# Fitting a minibinder to a DUF2513 domain-containing protein

A tryptophan on a loop is the landmark of this site on the target, a DUF2513 domain-containing protein. The site also takes in short strands, and helices bearing both hydrophobic and charged side chains.

Target sequence: MTIAGYIKQRFSYIGEMSDVGASDFALDFGFNADKEASTEDKKLIGTLIDGFIEKNILHPTSVDESGFSASWSVDSIKTHIKLLLKKYGIDLNEETAAIVGLSVIKDVSDIW

Starting binder, 80 residues in three helices: SKEEAEKLIKKAYKRTEKEFKEAKKELKKNPGNSEERQAIAIEHYSKLEIFADVLLKLGNKKLYKKYKKKAKKLLKELLQ

The predicted pose of the binder on its target:
């Protein structure tokens, strides 16, 4: 399978990623989307995707530095997640949408 | 190989670092609201942090520490 195909597969547990979105992710992270994914490619890409999902979608983090502290507002986190989902063409499944938005019941939920 | 993976991650980090600096310049010209500024900071900083963390997993602790420090400096500059 291609690198873009593997990316799409790795994202599938949080939702459906578009073909264009998978290609854009590959480009943004420095991969050739159309190359056949080697075992080594899959290992590196898998590590990157796991980190990306954890730090950007599931558990956005705050930063604490000496004499300076940053914490992300709820609205900034929601804006960040919305923009990433749009950028990479990701349609979250119900379980993940509930995790990040606390409710999938409302079409006008905080994420969409 | 580890060497090829490191080269790819270094290139991706440097590209993201450039994009972060360009985003900072654009916000100075056209300031967004606080939420838009934070969303931009979260996106770019998290990418830089992910790349640094991969370097640690590849065994390059020296470059990991360098890249984490640079990422935090850029974040501080954007948020001030």
């Amino acid at each position: 399978m291609t690198i873009a195909g593997y990316i799409k597969q790795r994202f599938s547990y949080i939702g459906e990623m578009s073909d264009v979105g998978a290609s854009d992710f590959a480009l943004d992270f420095g991969f050739n989307a159309d190359k056949e994914a080697s075992t080594e490619d899959k290992k590196l890409i898998g590590t990157l995707i796991d980190g990306f999902i954890e730090k950007n979608i599931l558990h956005p983090t705050s930063v604490d530095e000496s004499g300076f502290s940053a914490s992300w507002s709820v609205d900034s986190i929601k804006t960040h997640i919305k923009l990433l989902l749009k950028k990479y063409g990701i349609d979250l499944n119900e379980e993940t949408a509930a995790i990040v938005g606390l409710s999938v019941i409302k079409d006008v939920s905080d994420i969409w | 190989s580890k060497e090829e993976a490191e080269k790819l991650i270094k290139k991706a980090y440097k590209r993201t670092e450039k994009e972060f600096k360009e985003a900072k310049k654009e916000l100075k010209k056209n300031p967004g609201n606080s939420e838009e500024r934070q969303a931009i900071a979260i996106e770019h900083y998290s990418k830089l942090e992910i790349f640094a963390d991969v370097l640690l997993k590849l065994g390059n602790k020296k470059l990991y520490k360098k890249y984490k420090k640079k990422a935090k400096k850029l974040l501080k500059e954007l948020l001030q």

All structures and binding outcomes described here were computed, and none was measured by experiment.

Binder helix 2 made most of the starting contacts, with helix 1 reaching target F31 and L44, and helix 3 lying against the target's strands and W72. Each step applied a few swaps to the parent, meaning the best design so far, and was judged against it. Residues belong to the binder unless marked as the target's.

## Helix 2 and its flanks

In step 1, Q38N+A39D+K57H decreased predicted affinity. Q38 had rested against target W72 and hydrogen-bonded to target S76 and the S73 backbone, while A39 met target T79 and H80, and K57 grazed target T47. The variant could not be placed reliably, but a shorter amide at 38 or a charge at 39 may have fitted poorly.

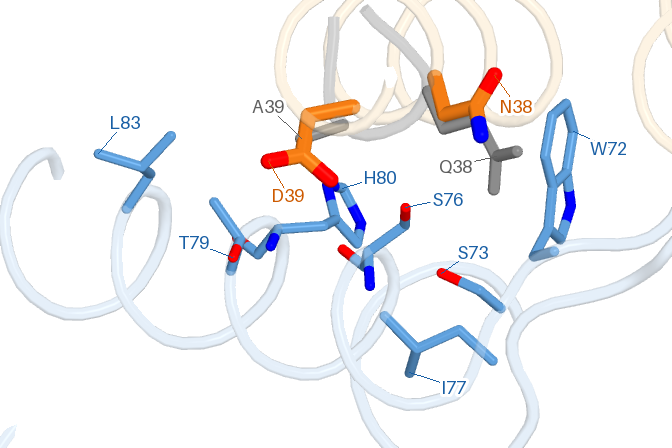
Q38N and A39D laid onto the parent's pose near target W72, S76, T79 and H80, with old side chains gray, new ones orange and target residues blue. Only one of the repeated predictions is pictured each time, with dashes for its possible hydrogen bonds; some don't hold up in repeat predictions, and the text doesn't count them.

Step 2, A12W+Q38M, was predicted to be deleterious. A12 on helix 1 had only brushed target F29, and methionine cannot reproduce the side-chain hydrogen bonds of Q38. With no dependable model of the complex, crowding at 12 and lost polarity at 38 both remained possible causes.

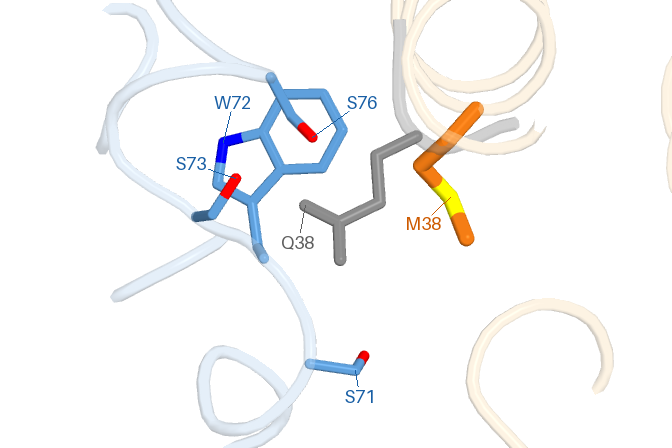
Q38M beside target W72, S73 and S76.

A39N+K72H, step 3, was expected to give a much weaker binder. It put a polar amide where A39 had faced target T79 and H80, and removed the helix 3 lysine lying against target E65. The binding mode became uncertain, leaving no new contacts to interpret.

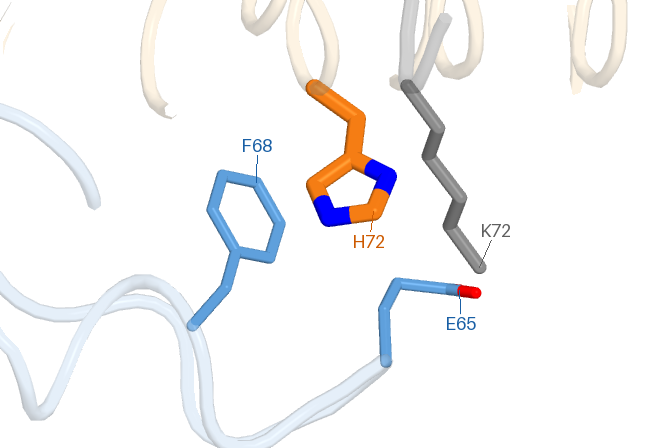
K72H near target E65 and F68.

Predicted affinity fell sharply with K57P+K76Y in step 4. K57 had lightly touched target T47, and K76 had leaned on target F68. No trustworthy pose emerged, although proline, which lacks a backbone NH, could well have distorted helix 2.

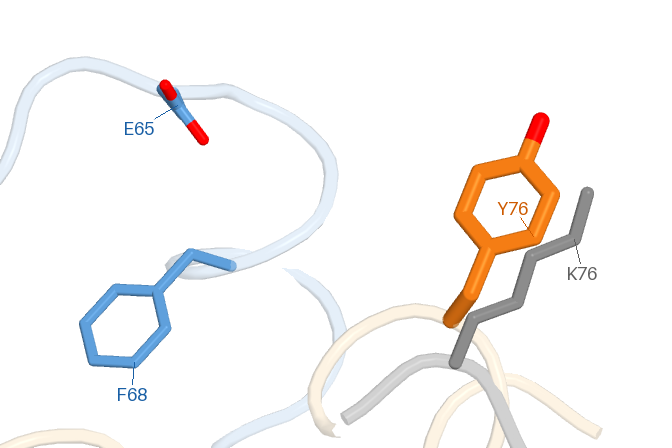
K76Y near target E65 and F68.

In step 5, Q38M+E43Q lowered predicted affinity. M38 still touched target W72 and S76, but without hydrogen bonds. Q43 gave up the glutamate's salt bridge to target K87 and its packing against target L84, while A41 and L79 lost contact with target W72. Nonpolar contact alone may be insufficient at 38, though that swap was not isolated.

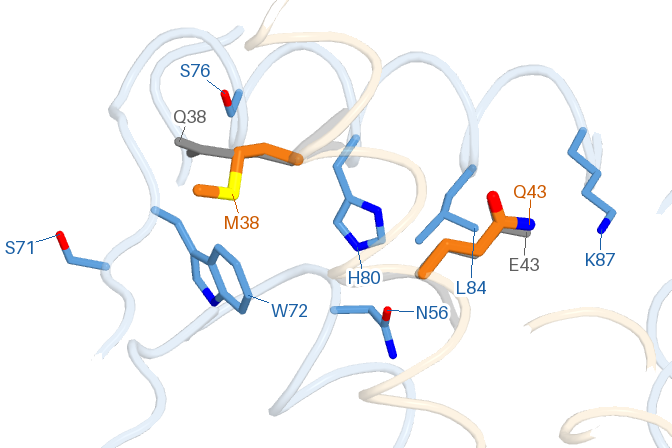
Q38M and E43Q with target W72, S76, H80, L84 and K87.

Step 6, P31K+E35K+E49K, was predicted to be strongly deleterious. Loop residue P31 had no lasting contact, E35 sat near the like charge of target D75, and E49 formed a salt bridge with target K55. The variant's placement was unreliable, but repulsion at 49 plausibly outweighed any relief at 35. The starting design remained the parent.

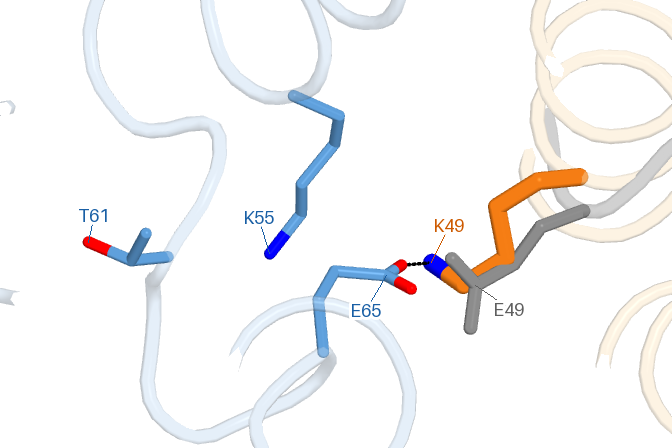
E49K with target K55, T61 and E65.

## The hydrophobic surfaces around target F31 and W72

In step 7, L8F+N33S+A39I greatly increased predicted affinity and became the parent. L8 had touched only target F31, whereas F8 also covered target G30 and L44. I39 lay against target S76 and T79, where alanine had met T79 and H80, and loop position 33 stayed out of contact. Elsewhere, E43 gained a hydrogen bond to target H80, and K47 gained one to the target D28 backbone while moving away from target K87. Fuller hydrophobic packing at 8, 39 or both is a likely explanation.

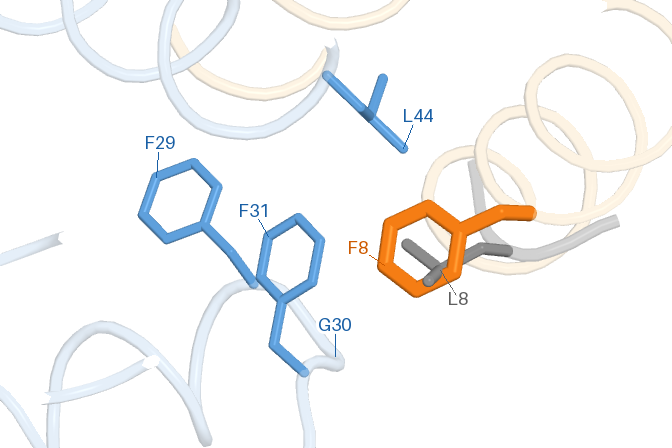
L8F among target F29, G30, F31 and L44.

A much weaker binder was expected from S46T+K72Q+L75W in step 8. T46 traded the serine's hydrogen bond to target N56 for packing against target K55 and N56. Q72 gained contact with target F68, and W75 extended the leucine's contact with target W72 to F68 and A70. However, Q38 came away from target W72, and E43 lost its bond to target H80, suggesting that added bulk disturbed the existing fit.

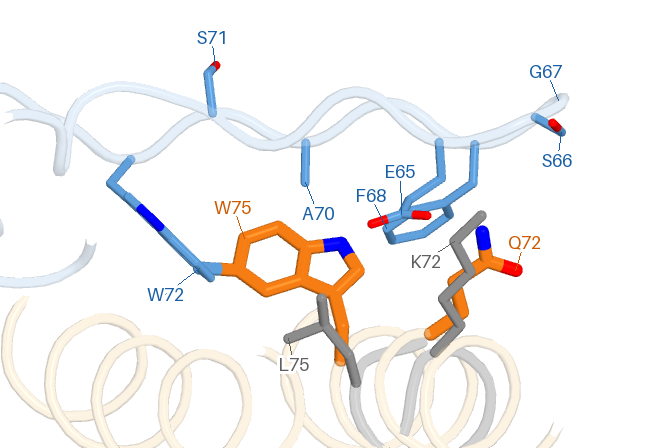
L75W and K72Q near target E65, F68, A70 and W72.

Step 9, I42F+V54F, caused a large decrease in predicted affinity. F42 kept target W72 and H80 but exchanged target S76 for F68, while F54 added target L44 to the valine's T47 and L48. Meanwhile A41 lost target W72 and I50 lost target L48. The rings may have propped helix 2 away from surfaces it already fitted.

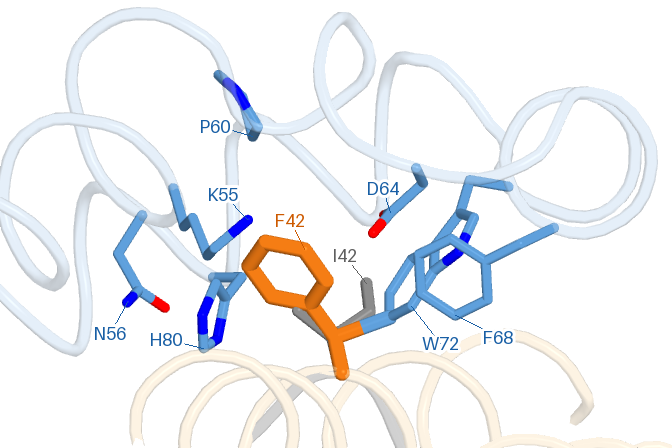
I42F among target N56, F68, W72 and H80.

## The two ends of helix 2

A12N+Q38E, step 10, was predicted to be beneficial and was carried forward. N12, like alanine, only skimmed the region of target F29. E38 preserved the glutamine's contacts and added a hydrogen bond to the target S73 side chain. A carboxylate suits serine hydroxyls and backbone NH groups, making this the likelier source of the gain, although the swaps were not separated.

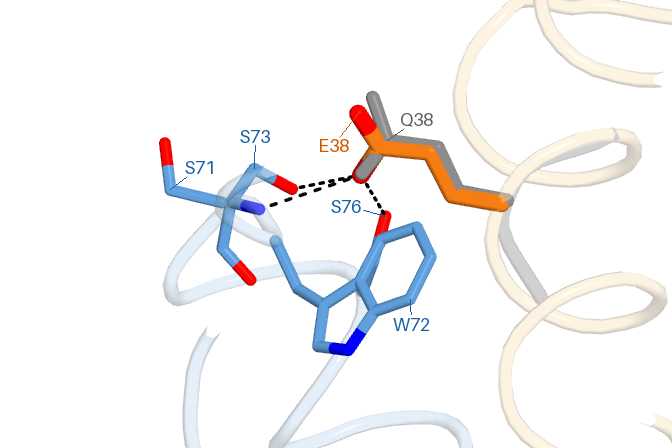
Q38E beside target S71, W72, S73 and S76.

Predicted affinity increased with V54A+L78F in step 11, giving the next parent. V54 had by now only glancing contact with target L44, T47 and L48, and alanine still grazed the latter pair. Neither residue at 78, on helix 3, engaged the target consistently, and K68 moved near the like charge of target K55. These contacts do not explain the improvement.

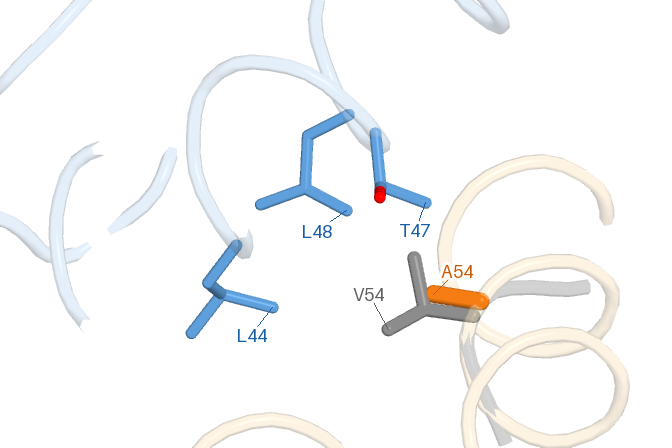
V54A opposite target L44, T47 and L48.

## The charged positions facing target K55 and K87

Step 12, E49L+K72H+L75W, was expected to weaken binding greatly. L49 could not keep the salt bridge to target K55. H72 hydrogen-bonded to target E65, which lysine had only rested against, and reached target F68. W75 retained target F68 and W72 but lost V63. The whole binder shifted, bringing I42 against target L83 and L84 and taking I9 off target L44. Lost charge at 49 or excess bulk at 75 could each have contributed.

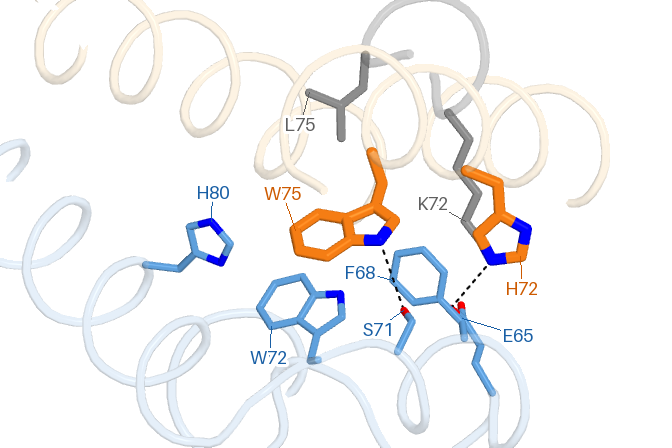
L75W and K72H near target E65, F68 and W72, with the old binder laid onto the new pose.

In step 13, T16V+E43S was predicted to be neutral, so the parent stayed. Position 16 made no regular contact either way. S43 lost the salt bridge to target K87 and scarcely reached target H80, while K47 let go of target D28 and F29. Those interactions were apparently dispensable here, unless V16 compensated.

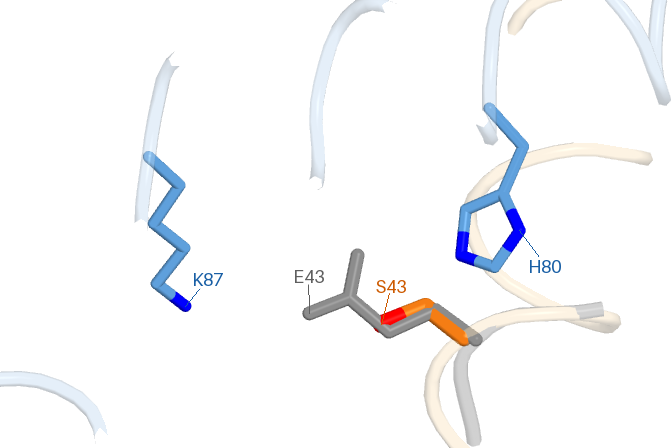
E43S near target H80 and K87.

K29E+K68M left predicted affinity about the same in step 14 and was not kept. Position 29 on helix 1 lay outside the interface. M68 removed a positive charge near target K55 and made no lasting contact, suggesting that this repulsion had cost little.

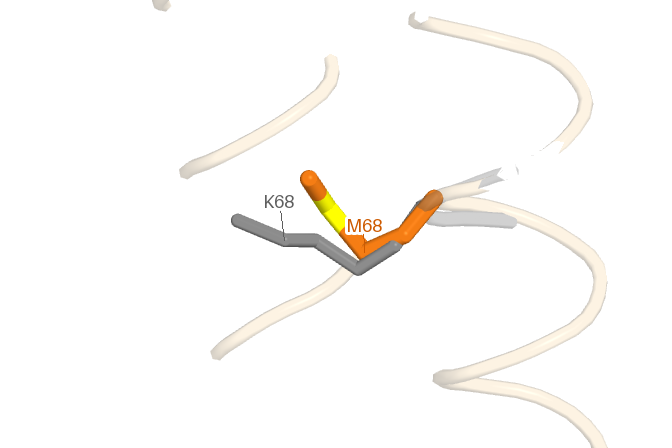
K68M, with no target residue close enough to be drawn.

## The neighbours of target W72 and the helix 1 edge

Step 15, S33D+A41G, decreased predicted affinity. Position 33 remained clear of the target. A41 had set its methyl group against target W72, which glycine hardly reached, and L75 lost target V63. Both the missing methyl and glycine's poor helix propensity may have mattered.

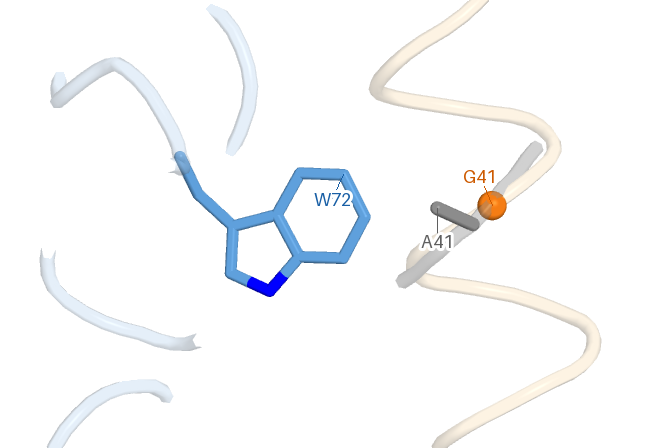
A41G beside target W72.

R15K+E49D, step 16, was expected to bind about as well as the parent, which was retained. K15 lost the arginine's hydrogen bond to the target D28 backbone. D49 kept both packing and the salt bridge with target K55, which I50 now also touched. Read alongside the lysine and leucine variants, this suggested that charge mattered more than length at 49.

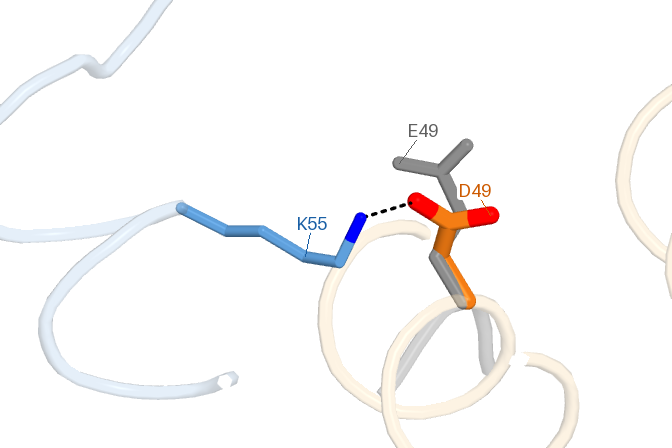
E49D beside target K55.

In step 17, R15L+I42V was predicted to be deleterious. L15 lost the bond to target D28, a loss tolerated in step 16. V42 kept target W72 and H80 but exchanged S76 for F68; Y45 and L75 left target V63, and K76 left target F68. Looser packing around the smaller residue at 42 therefore seemed the likelier cause.

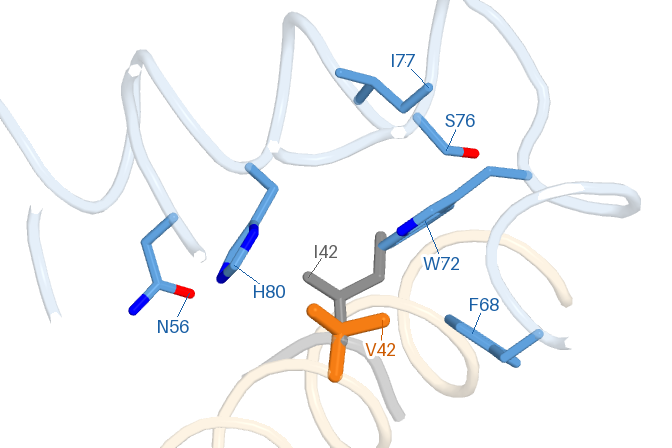
I42V among target F68, W72, S76 and H80.

Predicted affinity dropped steeply with F8W+E38Y in step 18. W8 kept the phenylalanine's contacts, added target F29 and L48, and hydrogen-bonded to the target G30 backbone. Y38 still lay against target W72 and S76 but lost the hydrogen bonds to target S73 and S76. I39 and I42 also left target S76, and A41 left target W72. Disruption around 38 probably dominated, leaving the effect of W8 alone unknown.

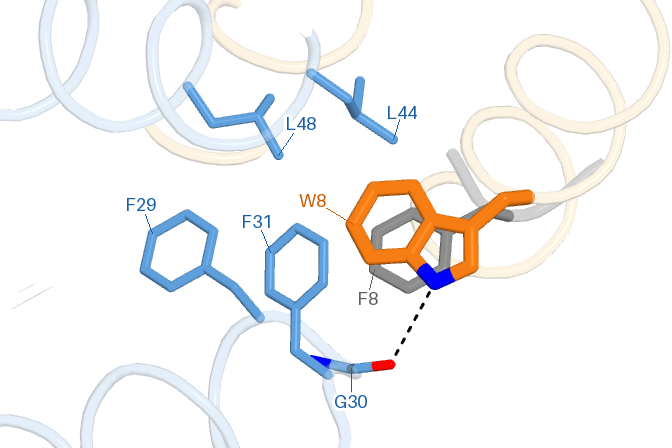
F8W among target F29, G30, F31, L44 and L48.

## The interface as a whole

The best design came from step 11 and was expected to be a much stronger binder than the start. It carried L8F+A12N+N33S+Q38E+A39I+V54A+L78F, and its interface was modelled with confidence.

Final sequence: SKEEAEKFIKKNYKRTEKEFKEAKKELKKNPGSSEEREIIAIEHYSKLEIFADALLKLGNKKLYKKYKKKAKKLLKEFLQ

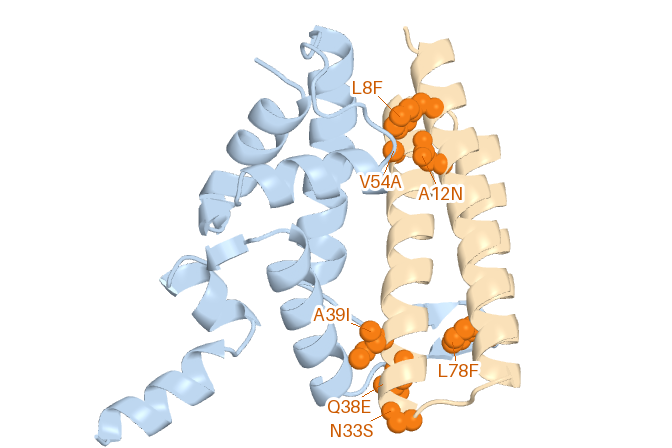
The final complex, with the target pale blue, the binder pale orange and side chains that differ from the start as orange spheres.

Because swaps always came in groups, the preferences of single positions are inferences. Around target W72, the predictions favored a hydrogen-bond acceptor with enough reach at 38, preferably glutamate, for target S73 and S76. Beside it they favored closely fitted aliphatic side chains: isoleucine at 39 and 42, alanine at 41 and leucine at 75. Elsewhere they favored phenylalanine at 8 against target F31, serine at 46 for target N56, and an acid at 49 for target K55. I50 and F51 covered target F29 and L48, and D53 paired with target K55, but these were never varied.

The predictions tolerated losing the polar contacts of R15 and E43. They disfavored designs with methionine, tyrosine or asparagine at 38, polar residues at 39, glycine at 41, a larger or smaller residue at 42, no acid at 49, tryptophan at 75, or proline in helix 2. Near target W72, larger rings often made new contacts while their neighbours lost old ones, and predicted affinity fell.